Q: Which surface of the target does this binder cover? The target is a gamma-glutamylcyclotransferase family protein from Planctomycetota, and the binder is a 93-residue minibinder.
Target sequence: MTKLFIYGTLKRGYSRSAALDDQQFVSPARTLAYYRLFDTGAYPALVDAVPGVAVEGELWEVDDGCLARLDQIEDVPRLFRRQPVALAEPPDVSDAETYLYQLDAADLRDCGARWP
Starting design: QVDPKLILALKIRVQYINSWIEDFEAYTEAFVEAAESGSGSEEEAEELLELAIFALSKIKRLIRSTKNFRLLQEEVVREARRSGGRGGRRRRR

Predicted structure:
């Protein structure tokens, strides 16, 4: 089981939420202020940034089979890279991962703390 | 006084940097092997070089932005002194 922070189309009620149907939702979650969230038009893009903002999302526990499917959906490693993420909430989780966008975000709209 | 969340962020930043160094090494080695053996197409060699350059650019950005933690640490220390001065250990008057 891997703790996964999600912030985009995988969130409950969003277009790809079915990918997590058999996985465990843990809680709402929020990153430390070391990230920025951009909108590509079709999906959001999280990047590490200092200074950044605290990005809102959800924490899930996912099994290895789900993680492998998500890595394919996120076109790992060129489009997104699965990496550790620093969370502010929940405060006692230090081993969460997320998908970080790897392409240039300079021309993308900054979403602030939450996508959409 | 160092914020535990800053420590976590720095540890994670090191992981980001190390991950890209591994990729840079792998792409560079593959490019060199293709170039020295003469195997593969010129297009394949160019792609390997582009991937190595991409990985290098990520490493450079991460190193550059890591210096910004120094400014954030200074800000955290200033905030702690203001809060501590109001409510905590009173200094001489």
């Amino acid at each position: 089981m891997t703790k996964l922070f999600i912030y985009g189309t995988l969130k409950r009620g969003y277009s790809r939420s079915a990918a997590l149907d058999d996985q465990q939702f843990v809680s709402p979650a929020r990153t430390l202020a070391y990230y920025r969230l951009f909108d590509t038009g079709a999906y959001p893009a999280l990047v590490d940034a200092v200074p950044g903002v605290a990005v809102e999302g959800e924490l899930w526990e996912v099994d290895d089979g789900c993680l492998a499917r998500l890595d394919q959906i996120e076109d790992v490693p060129r489009l997104f890279r699965r990496q550790p993420v620093a969370l502010a909430e929940p405060p006692d989780v230090s081993d969460a991962e997320t998908y970080l966008y790897q392409l240039d975000a300079a021309d993308l709209r900054d979403c602030g703390a939450r996508w959409p | 006084q160092v914020d535990p969340k800053l420590i976590l962020a720095l540890k994670i930043r090191v992981q980001y940097i190390n991950s890209w160094i591994e990729d840079f090494e792998a792409y560079t080695e593959a490019f060199v092997e293709a170039a020295e053996s003469g195997s593969g197409s010129e297009e394949e060699a160019e792609e390997l070089l582009e991937l190595a350059i991409f990985a290098l650019s990520k490493i450079k950005r991460l190193i550059r932005s890591t210096k910004n933690f120094r400014l954030l640490q200074e800000e955290v220390v200033r905030e702690a002194r203001r809060s501590g001065g109001r409510g905590g250990r009173r200094r001489r008057r």

A: It covers a mostly greasy patch with a few charged and polar spots. The target's Y34, Y35, V50, P84, V85, A86 and L100 supply the nonpolar surface, D48 a negative charge, R81 a positive one, and Q83 and Q102 polar groups. The binder lays helix 1 across the middle, with Y16 touching Y35, D48, Q83, P84 and L100, while helices 2 and 3 reach the edges. All structures and binding effects here are computed from models, and none has been tested by experiment.

Q: Take L51F, K58F and L72A together. In the parent, helix 2's L51 only grazes the target's R78, K58 hydrogen-bonds to the backbone of Q102, and helix 3's L72 sits against Y34. Is this variant predicted to be the better binder?

A: No, it is predicted to be comparable, so the parent stays. Neither new phenylalanine holds a steady target contact, and A72 only brushes V50. The pose shifts: F69 loses Y34 and V50, while K5 gains P91 and R64 gains a salt bridge with D48. Gains and losses may roughly cancel, but the three effects can't be separated.

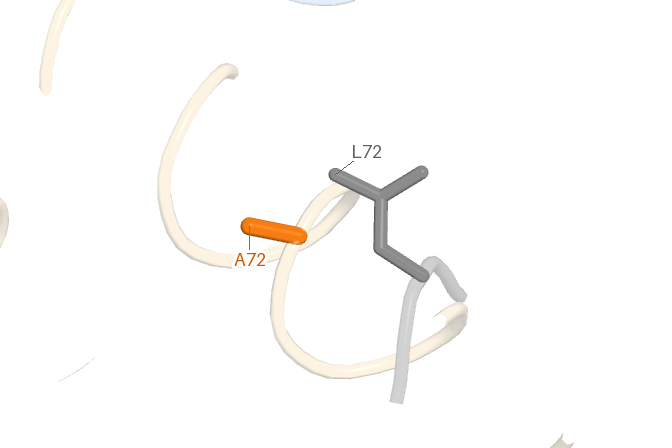
L72A, with the old binder laid onto the new pose, the old side chain in gray and the new one in orange; no target residue is close enough to be drawn in blue. In every panel, a dashed line is a polar contact in that particular model; the discussion ignores those that don't recur across predictions.

Q: Next, F69Y with L72F, both on helix 3. F69 rests on the target's Y34 and V50, and L72 on Y34. Is this variant a stronger binder?

A: No, it is predicted to bind about as well, and the parent is unchanged. Y69 keeps both of its neighbors, and F72 keeps Y34 and adds A33. Both positions stay aromatic or greasy, which probably explains the small effect.

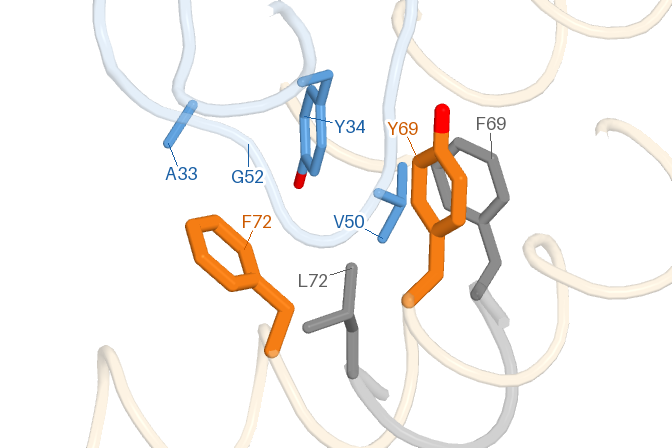
F69Y and L72F beside the target's A33, Y34, V50 and G52.

Q: Now N68M alone. N68, on helix 3, hydrogen-bonds to the backbone of V50 and also touches its side of the target. Is it worth pursuing for binding?

A: Yes, it is predicted to bind better, and N68M is carried forward. M68 gives up the hydrogen bond but still lies against V50. Elsewhere Y16 gains contact with Y35, and F54 reaches L103 and D104. A likely reason is that a nonpolar side chain suits nonpolar V50 better than a polar one.

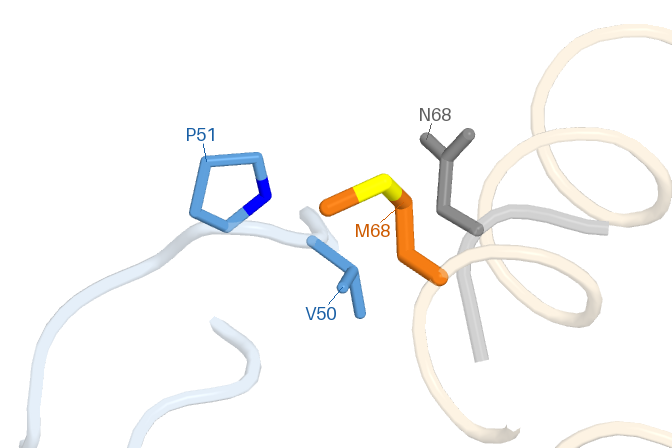
N68M beside the target's V50 and P51.

Q: On that new parent, consider L8M, I12A and L72F. L8 contacts S94, I12 covers P84, V85 and A86, and L72 lightly meets Y34 and V50. Is this variant predicted to be the better binder?

A: No, it is predicted to be worse, and the parent stays. M8 touches A86 as well as S94, but A12 keeps only P84, and F72 finds no steady partner. The pose shifts, and Y16 trades its hydrogen bond to Y35 for one to Q102. Alanine's small size probably leaves part of the greasy patch uncovered, though no single mutation can be blamed.

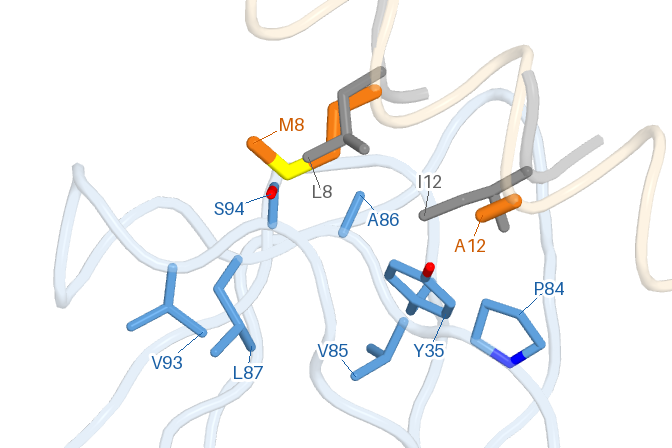
L8M and I12A beside target residues including Y35, P84, V85, A86 and S94.

Q: What about Y16S with M68N? Y16 hydrogen-bonds to Y35 and to the backbone of P84, and lies against Y35, D48, Q83, P84 and L100. M68 touches V50. Is this variant a stronger binder?

A: No, it is predicted to be a far weaker binder, and the parent stays. The model no longer places the binder with confidence, so new contacts can't be read. M68N alone would simply restore the starting design, so much of the loss probably comes from replacing a large aromatic residue with tiny serine.

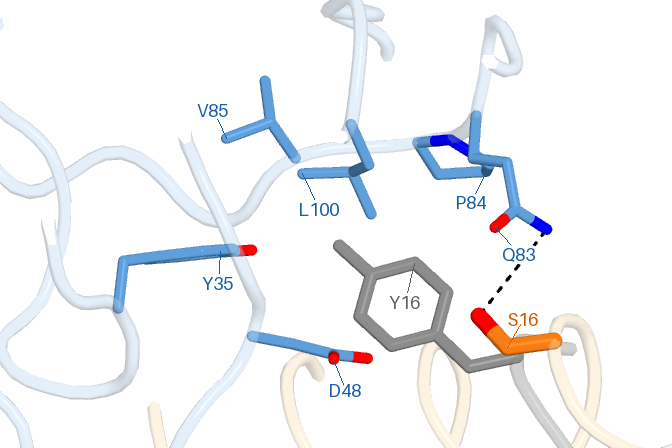
Y16S beside the target's Y35, D48, Q83, P84, V85 and L100.

Q: Then Q15L with M68F. Helix 1's Q15 lightly meets P84, and M68 lies against V50. Is this variant worth pursuing for binding?

A: No, it is predicted to bind worse, and the parent stays. L15 settles more firmly against P84, but F68 has only a slight contact with V50, and F69 lets go of Y34. The bulkier, stiffer ring at 68 may fit less well than methionine, but the pair leaves this unproven.

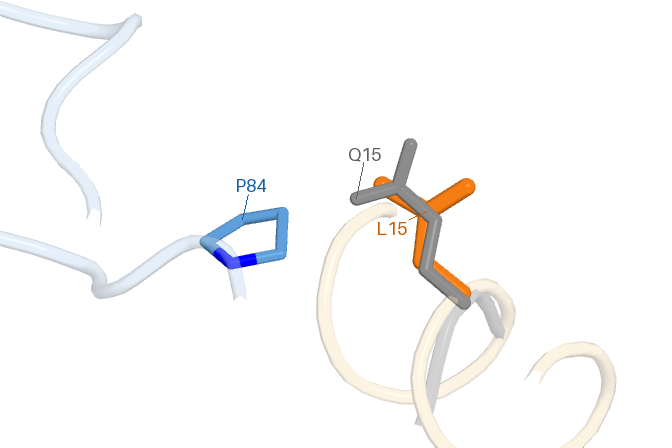
Q15L beside the target's P84.

Q: L8Y and Y27W are both on helix 1. L8 touches S94, while Y27 has no steady target contact. Is this variant predicted to be the better binder?

A: No, it is predicted to be worse, and the parent stays. Y8 reaches L32 and A86 but leaves S94, and W27 just grazes P77. The pose shifts, costing Y16 its packing against Y35 and F54 its contacts with L103 and D104. The larger side chains may push the helix out of place; which one matters more is unknown.

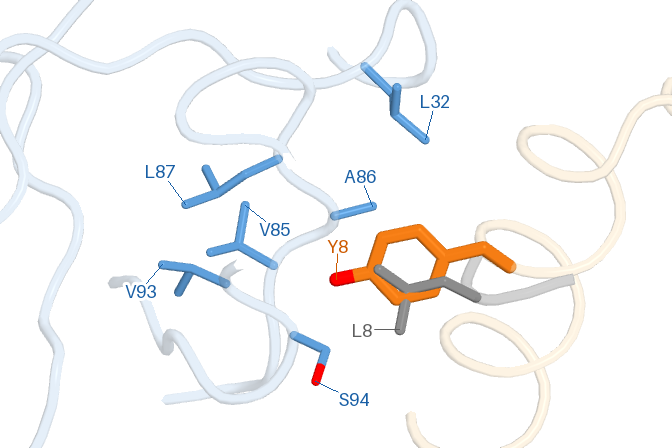
L8Y beside target residues including L32, A86 and S94.

Q: R13Q stands alone. R13, on helix 1, makes light contact with Y34, D48 and V50. Is this variant a stronger binder?

A: No, it is predicted to bind about as well, so the parent stays. Q13 keeps only a light touch on V50, and K58 loses its salt bridge with D48. R13 had little contact to lose in this parent, which fits the small effect.

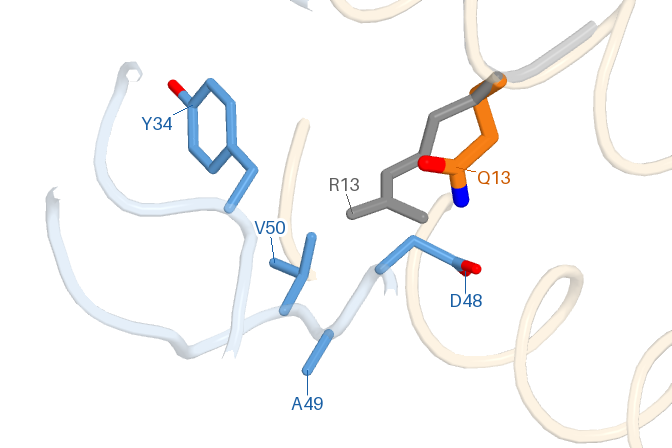
R13Q beside the target's Y34, D48, A49 and V50.

Q: Consider Q15E, F54S and S65N. Q15 lightly meets P84, helix 2's F54 lies against L103 and D104, and the loop residue S65 touches V50. Is this variant worth pursuing for binding?

A: No, it is predicted to bind worse, and the parent stays. E15 and N65 keep their contacts, but S54 has none. K58 swaps its salt bridge with D48 for a hydrogen bond to the backbone of Q102, and F69 leaves Y34. Losing the large ring at 54 is a plausible cause, not an isolated one.

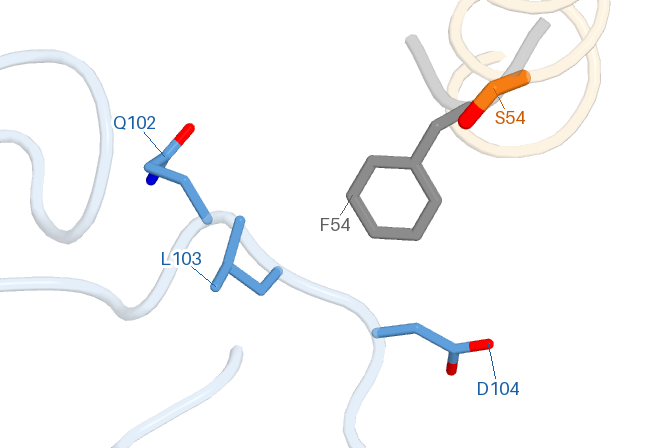
F54S beside the target's Q102, L103 and D104.

Q: Y16F removes only the hydroxyl of Y16, the residue that hydrogen-bonds to Y35 and the backbone of P84. Is this variant predicted to be the better binder?

A: No, it is predicted to be far worse, and the parent stays. Again no trustworthy pose emerges, so there are no new contacts to report. Since phenylalanine keeps the aromatic ring but cannot hydrogen-bond through its side chain, the tyrosine's hydroxyl appears to matter greatly.

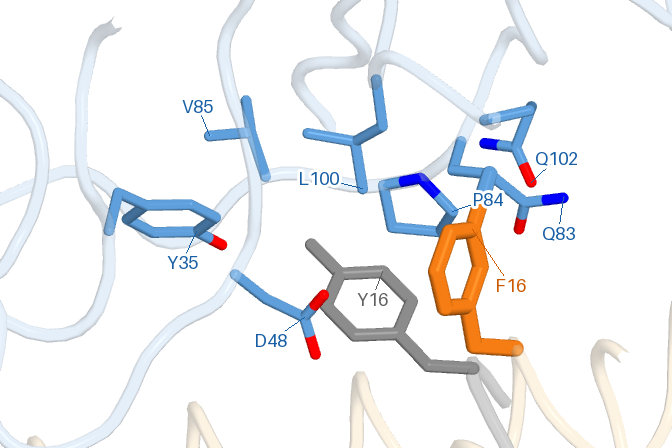
Y16F beside target residues including Y35, D48, Q83, P84 and L100.

Q: R13F puts an aromatic ring where R13 lightly meets Y34, D48 and V50. Is this variant a stronger binder?

A: No, it is predicted to be a weaker binder, and the parent stays. F13 lies against V50, but K58 loses its salt bridge with D48, S65 leaves V50, and F69 leaves Y34. A greasy ring offers nothing to D48's charge and may crowd its neighbors.

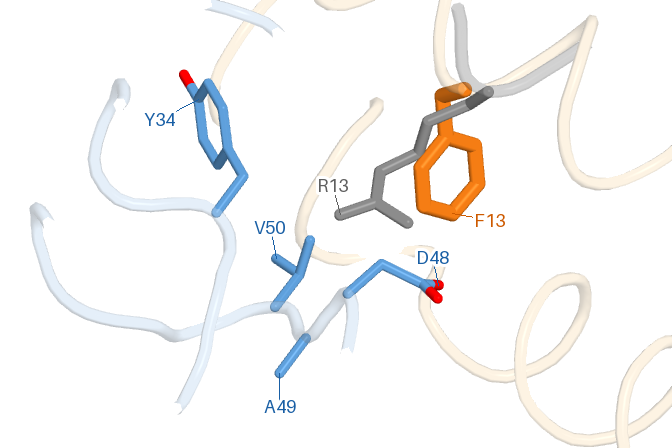
R13F beside the target's Y34, D48, A49 and V50.

Q: Now K5A, I12F and Y16R, all on helix 1. K5 touches L32 and P91 and hydrogen-bonds to the backbone of L87 and P91; I12 covers P84, V85 and A86; Y16 has the contacts already described. Is this variant worth pursuing for binding?

A: No, it is predicted to bind worse, and the parent stays. A5 keeps only L32, F12 holds all three of its partners, and R16 gains a salt bridge with D48 but loses Y35. The pose shifts too. Arginine's charge suits D48, yet it apparently doesn't make up for everything lost across the three sites.

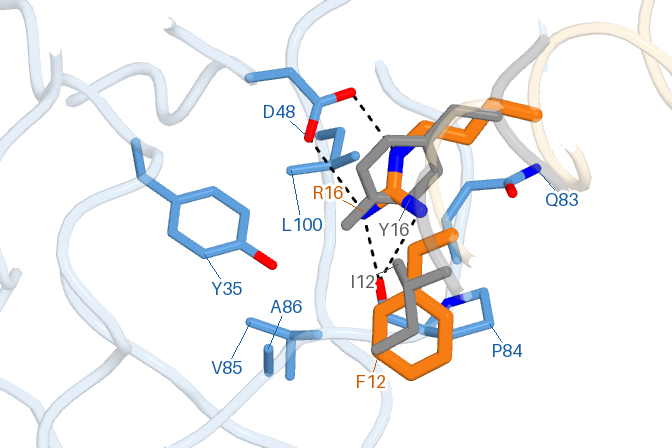
I12F and Y16R beside target residues including Y35, D48, Q83, P84 and A86.

Q: Q15E returns, now with D23S. Q15 lightly meets P84, and D23, on helix 1, forms a salt bridge with R81. Is this variant predicted to be the better binder?

A: Yes, it is predicted to be better, and both mutations join N68M in the parent. E15 makes fuller contact with P84, and S23 hydrogen-bonds to R81. The binder's E22 now pairs with R81 and its E47 with R78. These new opposite-charge pairs may more than replace the one lost at D23.

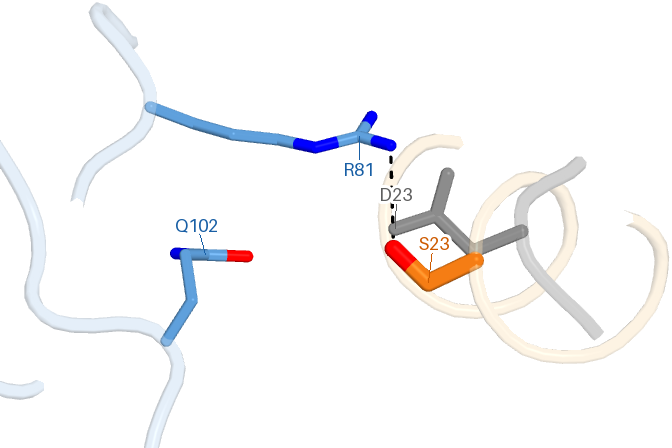
D23S beside the target's R81 and Q102.

Q: On this parent, try I12V, S19N and K58A. I12 covers P84, V85 and A86, S19 hydrogen-bonds to R81 and Q83, and K58 forms a salt bridge with D48. Is this variant a stronger binder?

A: Yes, it is predicted to be stronger, and all three mutations are carried forward. V12 keeps P84 and A86. N19 hydrogen-bonds to Q83 through its side chain and to R81 through its backbone. A58 touches nothing, but the pose shifts and R13 takes up the salt bridge with D48, which may offset the lost lysine. The credit can't be divided among the three.

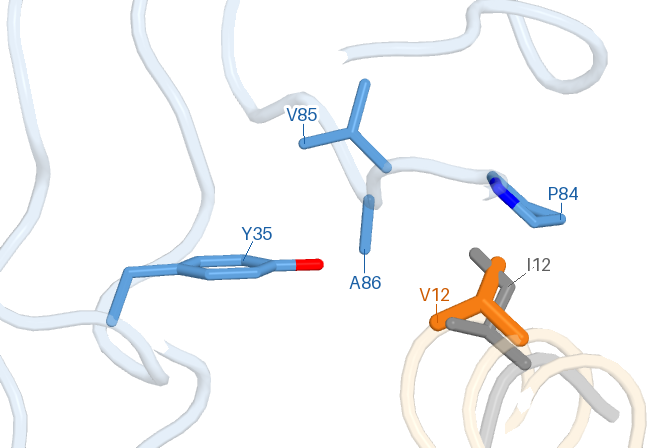
I12V beside the target's Y35, P84, V85 and A86.

Q: L51F comes alone this time. In the current parent, L51 lies against P77 and R78. Is this variant worth pursuing for binding?

A: No, it is predicted to bind worse, and the parent stays. F51 keeps R78 but loses P77, and W20 lets go of both P77 and R81. The bulkier ring probably fits this spot less well than leucine.

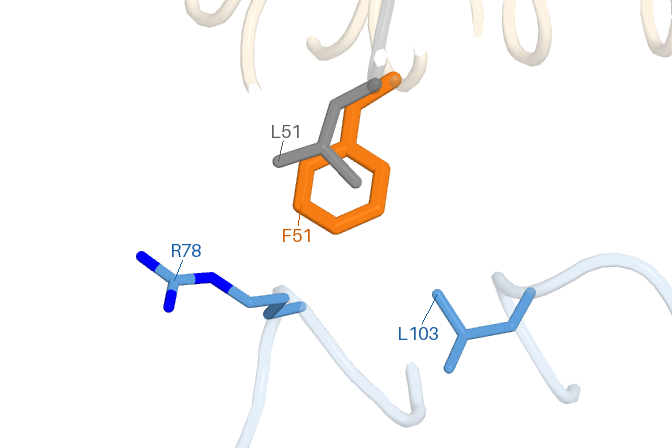
L51F, with the old binder laid onto the new pose, beside the target's R78 and L103.

Q: L62A trims a helix 2 residue that only skims D48. Is this variant predicted to be the better binder?

A: No, it is predicted to be worse, and the parent stays. A62 has no steady target contact, K67 loses its hydrogen bond to the backbone of V50, and V12 gains V85. These changes only partly explain the result.

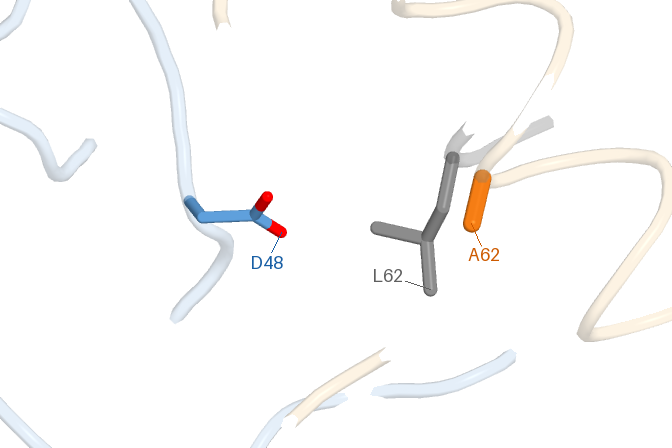
L62A beside the target's D48.

Q: Last, N19S with K67E. N19 hydrogen-bonds to Q83, and its backbone to R81; helix 3's K67 hydrogen-bonds to the backbone of V50 and touches that residue. Is this variant a stronger binder?

A: No, it is predicted to be a weaker binder, and the parent stays. S19 hydrogen-bonds to R81 and Q83, while E67 still touches V50 but loses the hydrogen bond. R13 also loses its salt bridge with D48. Reversing the charge at 67 may hurt, but the pair doesn't isolate it.

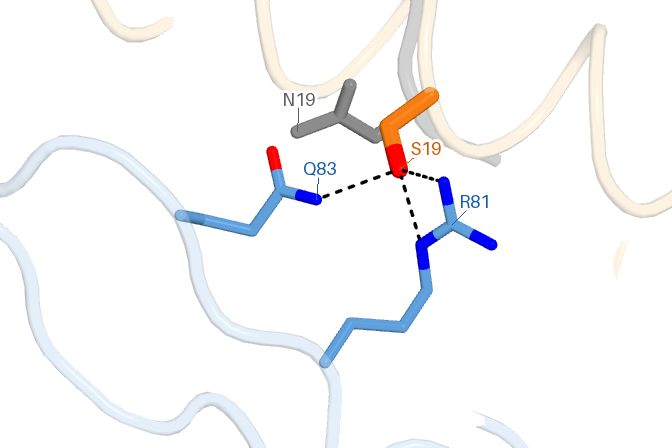
N19S, with the old binder laid onto the new pose, beside the target's R81 and Q83.

Q: Which design finishes as the overall best?

A: It is the parent carrying I12V, Q15E, S19N, D23S, K58A and N68M, predicted to bind far better than the starting design.
Final design: QVDPKLILALKVRVEYINNWIESFEAYTEAFVEAAESGSGSEEEAEELLELAIFALSAIKRLIRSTKMFRLLQEEVVREARRSGGRGGRRRRR

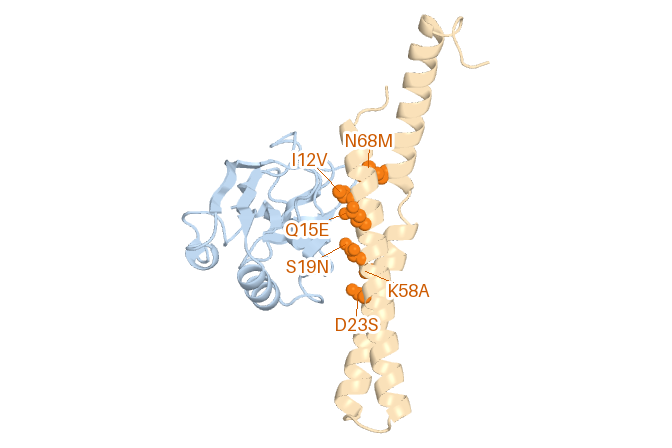
The whole final complex, with the target in pale blue, the binder in pale orange, and side chains that differ from the start as orange spheres.

Q: So what does this target want from a binder?

A: The predictions favor a tyrosine at 16 above all: serine, phenylalanine and arginine all did worse there, and phenylalanine did so alone. Around it, helix 1 needs modest nonpolar side chains against P84, A86 and S94. Leucine at 8 outlasted methionine and tyrosine, and valine at 12 came through in a winning trio, while alanine and phenylalanine appeared in losing sets.

Charge should complement the target. Acidic residues such as E47 and E50 suit R78, and R13 and R61 suit D48. Glutamine at 13 was tolerated in an earlier parent, but phenylalanine was not. At 19 and 23, small polar residues can serve R81 and Q83.

At the edges, methionine at 68 beat asparagine beside V50, and leucine at 51 beat phenylalanine beside P77 and R78. Position 58 doesn't seem to need its lysine. Avoid adding bulk just to gain contact, and avoid trimming L62, even though it hardly meets the target. Lessons from combined mutations remain tentative.